# Designing a minibinder against a Paenibacillus DUF3990 domain-containing protein

Target sequence: MYSSLLRPNAFLYHGSNILVPVIDPGKERDFLDFGKGFYTTTSKKQAIIWAESATNRKKNGTPTVSKYRLEGVEGLSVKVFESANIEWLDFVVKCRTTRGVCHNYDIVKGPVADDDARFFFDRYQEGIYGFDISGKKICIELMGSTNLKEQTCFSSEKAIKVLTFLGSVG

Starting binder: MFSFSDDSDYNGKRIFRIAKRLAPKLLKQKGLSNSKAARRLDRILKKADDNPDDDDIAIDIVDELMRLLAKLLAR

Computed backbone of the complex, before any changes:
């Protein structure tokens, strides 16, 4: 199961307050879009935004973008959401409300909400649209009208081993 | 990493612009373009025209708009 973002030799970026030459599964956070894991993007610009946010939140280090090469995904279980659809929405809500393990995939790829899409997503979780099919459709239509970026989460130890560290990006 | 950062910095005017563009389209998809609901939508949108530089008012209008859309599109 290959997409352009999961092809061998694709470049992926991770934004943090520190350089990450060695990925530590013990430092992964709960309650993220695709659960615990190591999050990457193909967008350097998005990774810089992530690095600034992480540095501001942790109040130490400096905004740092780590670059990796994807070696391949053979033998791994991969979930790809092609768009911000209802299946994606339900998956993200589950992961953001579940401590610990929320799925059994090695790699999950899909949309990520930016600032504007985050507003609409938060209002959905507050119940403003309702939680029925109609409310979910309102949520994904509003979020889909923004310029959603993509993210890839490496959720298992065998998944992180397919990433080769290539250094920092200024 | 995660889809959301800290939540302190919504751009109310940009969020309103998105909602204003999409709300009529969502009503049209349900065949409600010439309904009483569409006129209520127009009245809500005009509140922003009366208060163009107030981000707090823009967010309140977006929330009112979203509640109206949810009620109408659930029917």
């Amino acid at each position: 199961m290959y997409s352009s973002l999961l092809r061998p030799n694709a470049f992926l970026y991770h934004g943090s307050n520190i350089l990450v030459p060695v990925i530590d599964p013990g430092k992964e956070r709960d309650f993220l879009d695709f659960g615990k894991g190591f999050y990457t993007t193909t967008s350097k610009k998005q990774a810089i935004i992530w690095a600034e946010s992480a540095t501001n939140r942790k109040k130490n280090g400096t905004p740092t973008v780590s670059k990796y090469r994807l070696e391949g995904v053979e033998g791994l279980s991969v979930k790809v959401f092609e768009s911000a659809n209802i299946e994606w929405l339900d998956f993200v809500v589950k992961c953001r409300t579940t401590r610990g393990v929320c799925h059994n995939y090695d790699i999950v790829k899909g949309p990520v909400a930016d600032d504007d899409a985050r507003f609409f997503f938060d209002r959905y979780q507050e119940g403003i649209y309702g939680f029925d099919i109609s409310g979910k459709k309102i949520c994904i239509e509003l979020m889909g009208s923004t310029n959603l970026k993509e993210q890839t989460c490496f959720s298992s130890e065998k998944a992180i081993k397919v990433l080769t560290f290539l250094g920092s990006v200024g | 990493m995660f889809s959301f950062s800290d939540d302190s910095d919504y751009n109310g005017k940009r969020i309103f612009r998105i909602a204003k563009r999409l709300a009529p389209k969502l009503l049209k998809q349900k065949g409600l373009s010439n309904s009483k609901a569409a006129r209520r939508l127009d009245r809500i949108l005009k509140k922003a025209d009366d208060n163009p530089d107030d981000d707090d008012i823009a967010i309140d209008i977006v929330d009112e708009l979203m509640r109206l859309l949810a009620k109408l599109l659930a029917r």

Every structure and every effect on binding described here is a computed prediction, not a measurement.

## Mutant 1

Problem: What does I15->F do in the binder's first helix?

Solution: The modelled interface deteriorates. I15 rests against target D116, F119 and F120, but the mutant has no reliable placement. An aromatic ring may be too bulky here. The starting binder remains the incumbent.

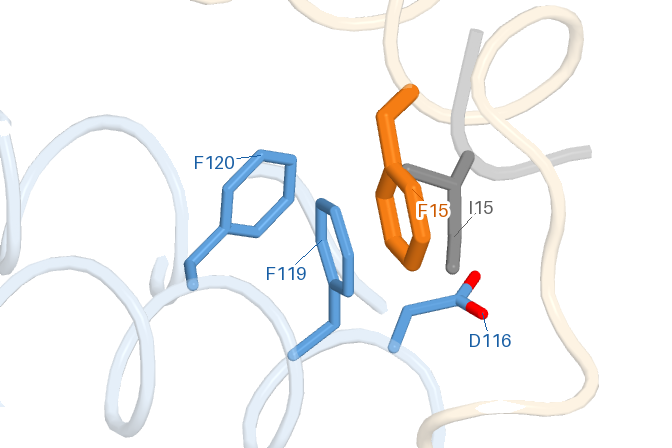
I15->F beside target D116, F119 and F120, with the old side chain gray, the new one orange and target residues blue. The close-ups each come from a single predicted structure, whose polar contacts are dashed; the description keeps to bonds found in a majority of the models.

## Mutant 2

Problem: How does the first helix take R14->N + I15->D?

Solution: The modelled interface deteriorates sharply, and the pose becomes uncertain. Asparagine cannot reproduce R14's salt bridge to target D116, while aspartate puts a negative charge near that acid and two phenylalanines. Either swap could be responsible.

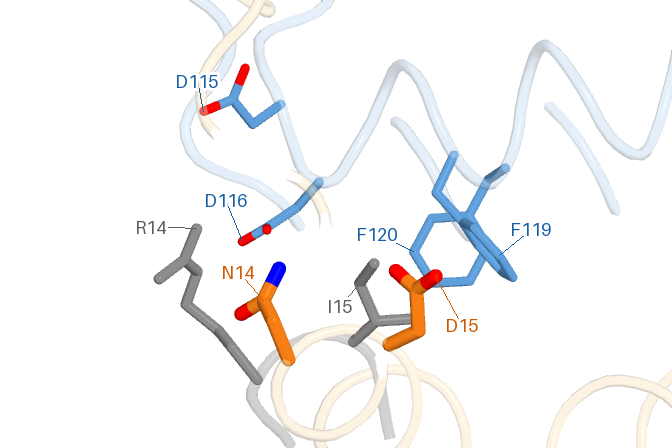
R14->N + I15->D, overlaid on the earlier pose, near target D116, F119 and F120.

## Mutant 3

Problem: What follows from A70->L in the binder's third helix?

Solution: A large deterioration of the modelled interface follows. A70 lies against target Y129, whereas the leucine mutant cannot be placed with confidence. There is probably little room beyond alanine's methyl group.

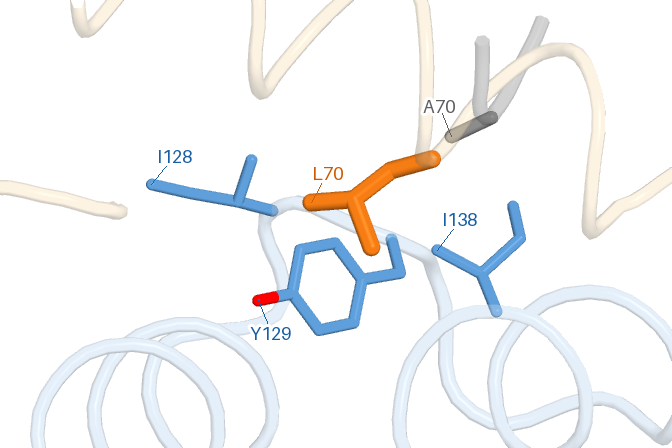
A70->L, overlaid on the earlier pose, near target I128, Y129 and I138.

## Mutant 4

Problem: What happens with I15->N + I59->E, in the first and third helices?

Solution: The modelled interface deteriorates. Both isoleucines pack on target F119. N15 keeps that contact but leaves D116 and F120, and E59 finds no stable partner. The binder shifts, and its R21 replaces R14 in bridging to target D116. Polar groups seem ill suited to this aromatic patch, though the swaps cannot be judged separately.

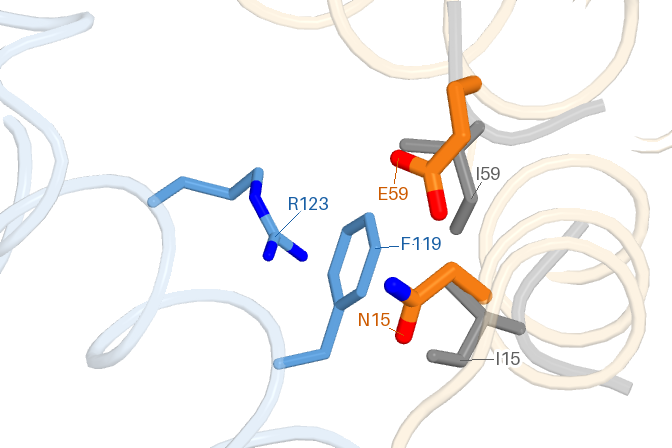
I15->N + I59->E near target F119 and R123, with the old binder overlaid on the new pose.

## Mutant 5

Problem: How does A74->L, near the end of the third helix, fare?

Solution: The modelled interface deteriorates greatly, leaving no trustworthy pose. A74 hydrogen-bonds to target S134 through its backbone, which leucine could also do, so the contacts do not explain the result.

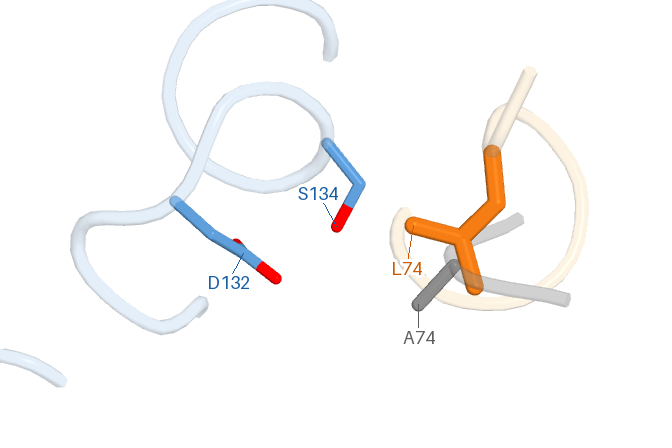
A74->L beside target D132 and S134.

## Mutant 6

Problem: What is the effect of D6->W in the binder's N-terminal loop?

Solution: Again the modelled interface deteriorates severely, and the placement is doubtful. D6 only grazes target R57, but its negative charge may complement that arginine in a way a large, neutral ring cannot.

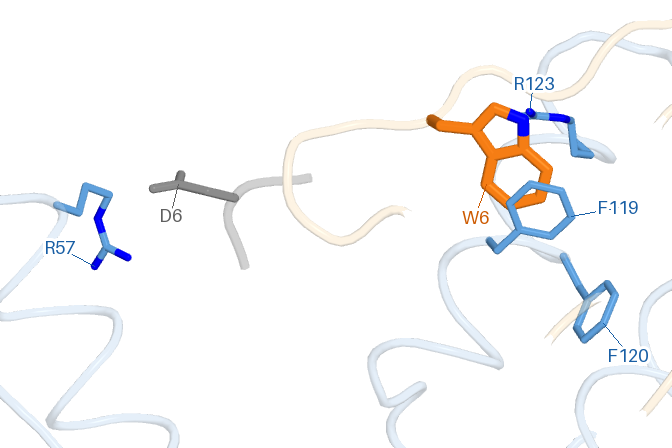
D6->W, overlaid on the earlier pose, with target R57, F119, F120 and R123.

## Mutant 7

Problem: What does M66->L + A74->Q do in the third helix?

Solution: The modelled interface improves, and this mutant becomes the incumbent. L66 keeps methionine's contacts with target Y129 and L142 and adds F120 and R123. Q74 gives up the backbone bond to target S134, merely brushing it and D132. Binder R21 gains a hydrogen bond to the backbone of target S145. Leucine may fill this largely hydrophobic site better, but neither swap is tested alone.

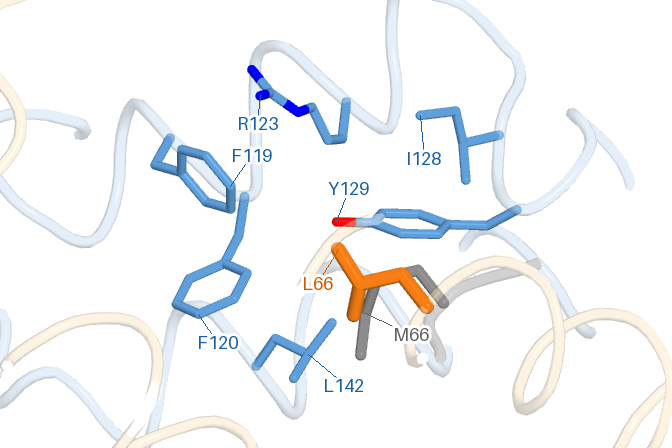
M66->L among target F120, R123, Y129 and L142.

## Mutant 8

Problem: How does L66->F compare with the new incumbent?

Solution: The modelled interface holds about steady, so L66 stays. The ring keeps target Y129 and L142 and trades F120 and R123 for I138, while binder L73 loses its backbone bond to target S134. The site apparently accepts more than one hydrophobic shape.

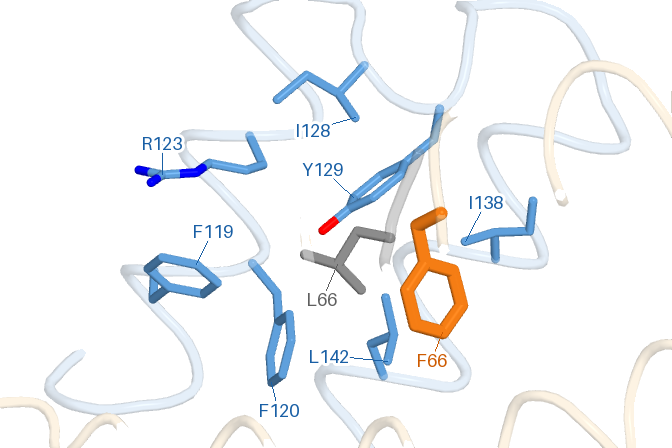
L66->F among target F120, R123, Y129, I138 and L142.

## Mutant 9

Problem: What comes of A70->R in the third helix?

Solution: The modelled interface deteriorates. Alanine touches just target Y129; arginine also reaches I128 and G130 and hydrogen-bonds to the Y129 backbone. Elsewhere contacts rearrange, and the bonds from binder Y10 to target D122 and binder R21 to target S145 disappear. Together with A70->L, this suggests that the position needs a small side chain.

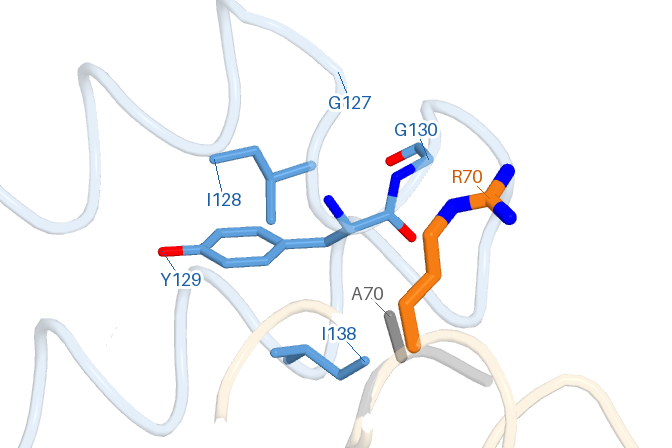
A70->R beside target I128, Y129 and G130.

## Mutant 10

Problem: How does the third helix respond to R67->Q?

Solution: Here the modelled interface deteriorates. R67 lies against target I128, which glutamine hardly reaches, and binder Y10 and R21 again lose their hydrogen bonds. Arginine's long aliphatic stem probably supplies useful packing.

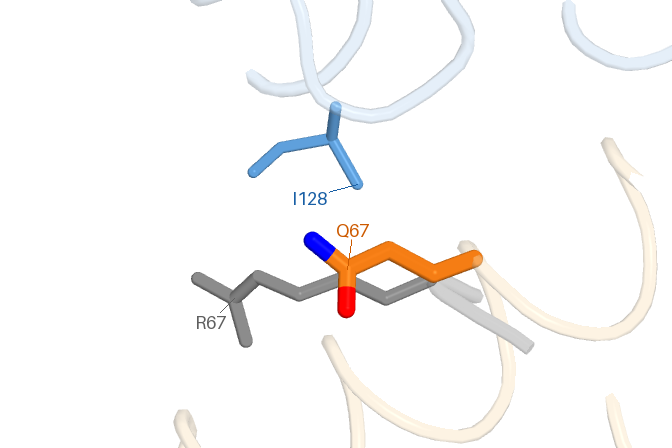
R67->Q beside target I128.

## Mutant 11

Problem: What does L73->Y do late in the third helix?

Solution: The modelled interface is essentially unchanged, and the incumbent stands. Tyrosine packs on target I138 as leucine does, but without the backbone bond to S134. Extra bulk seems to be tolerated without adding anything.

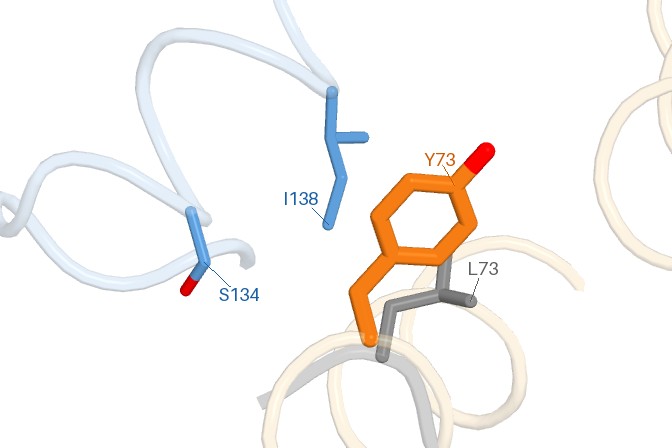
L73->Y beside target S134 and I138.

## Mutant 12

Problem: What results from D7->G + R67->A, in the N-terminal loop and third helix?

Solution: The modelled interface deteriorates heavily. D7 skims target R118, whereas G7, in a shifted pose, skims S53 and D114. A67 loses the packing on target I128. That loss echoes R67->Q, but glycine may also loosen the loop, so the cause is unresolved.

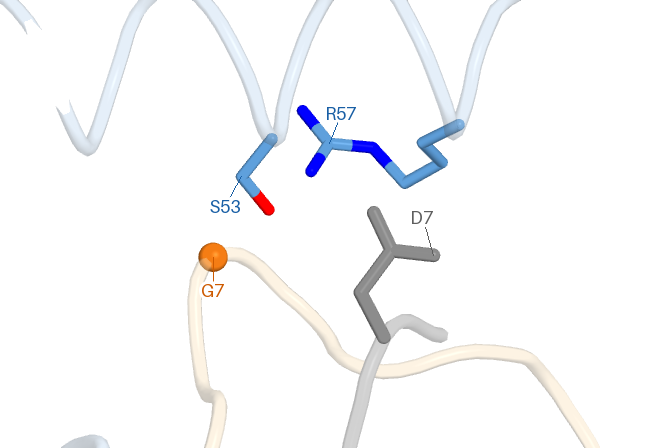
D7->G near target S53 and R57, with the old binder overlaid on the new pose.

## Mutant 13

Problem: What happens when L66->I puts an isomer in the third helix?

Solution: The modelled interface deteriorates by a wide margin. I66 keeps target F120 and Y129 and picks up I128, but loses R123 and L142. Binder R21 also lets go of target S145. Unlike methionine, leucine and phenylalanine, isoleucine branches at its beta carbon, which may hinder both its fit and the helix.

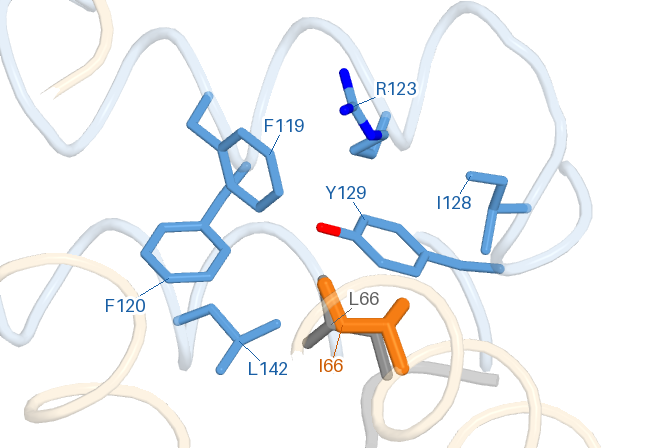
L66->I among target F120, R123, I128, Y129 and L142.

## Mutant 14

Problem: How does R21->M + L66->R, in the first and third helices, fare?

Solution: The modelled interface deteriorates drastically, with no dependable pose. Methionine cannot make R21's side-chain bond to the target S145 backbone, and R66 would bring positive charge into a hydrophobic site beside target R123. The charge is a plausible cause, but it is not isolated.

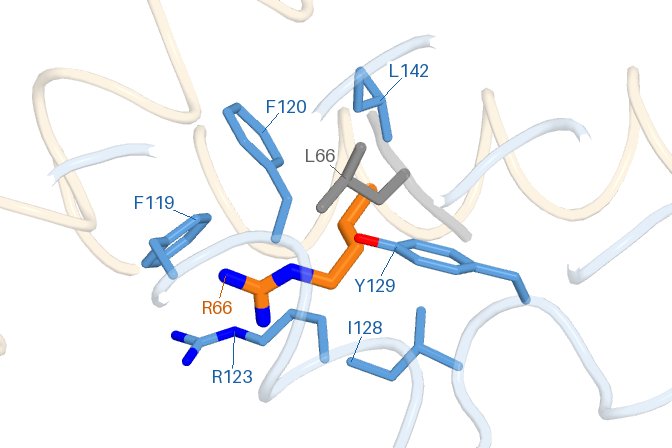
L66->R, overlaid on the earlier pose, among target F120, R123, Y129 and L142.

## Mutant 15

Problem: What is the effect of L73->A in the third helix?

Solution: The modelled interface improves, making this mutant the incumbent. Alanine still touches target I138, though the backbone bond to S134 goes. Binder F4 gains packing on target W50, N11 a backbone bond to target D116, and I18 packing on target S145. A smaller side chain may let the binder settle differently. The Y10 and R21 hydrogen bonds vanish here too, so neither appears essential.

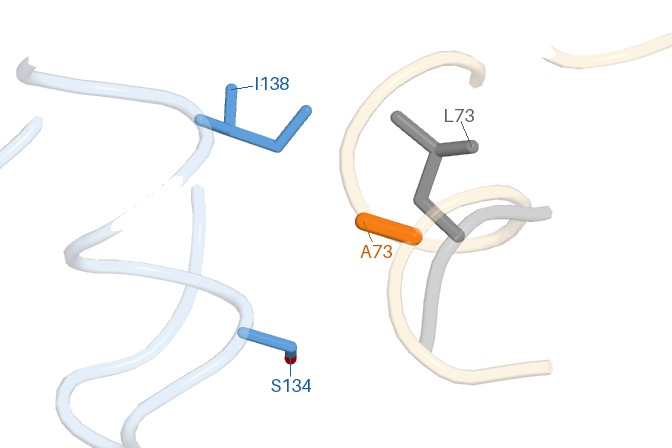
L73->A beside target S134 and I138.

## What this target wants from a binder

The best design carries M66->L + L73->A + A74->Q. Its modelled interface is confidently predicted and greatly improved over the start.

Final binder: MFSFSDDSDYNGKRIFRIAKRLAPKLLKQKGLSNSKAARRLDRILKKADDNPDDDDIAIDIVDELLRLLAKLAQR

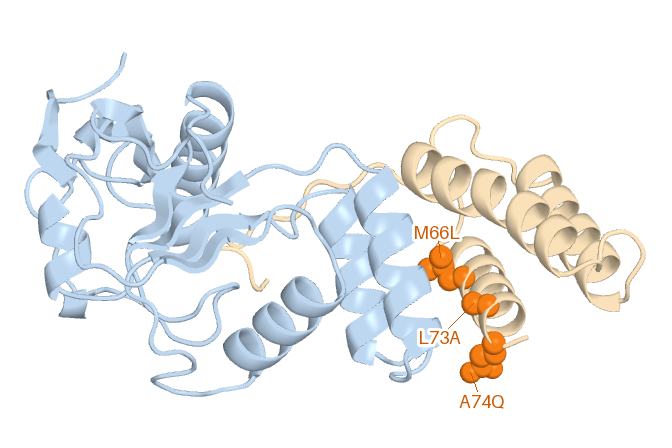
The final complex, with the target pale blue, the binder pale orange and side chains that differ from the start as orange spheres.

The predictions favor a hydrophobic center, with binder I15, I18, I59 and V62 covering target F119 and F120, and binder L22 reaching target L142. Position 66, against target Y129, suits leucine or phenylalanine. Toward the helix end, they favor alanine at 70 and 73, against target Y129 and I138, and arginine at 67, along target I128.

Around this center, the final model pairs binder D6, R14 and D63 with the oppositely charged target R57, D116 and R123. In the binder's loop, F2 packs on target R96 and R118, and F4 on target H14, Y39 and W50, though neither position is varied.

The predictions disfavor phenylalanine at 15, isoleucine at 66, long side chains at 70, shorter ones at 67, leucine at 74 and tryptophan at 6. On the weaker evidence of paired swaps, they also disfavor polar or charged residues at 15, 59 and 66.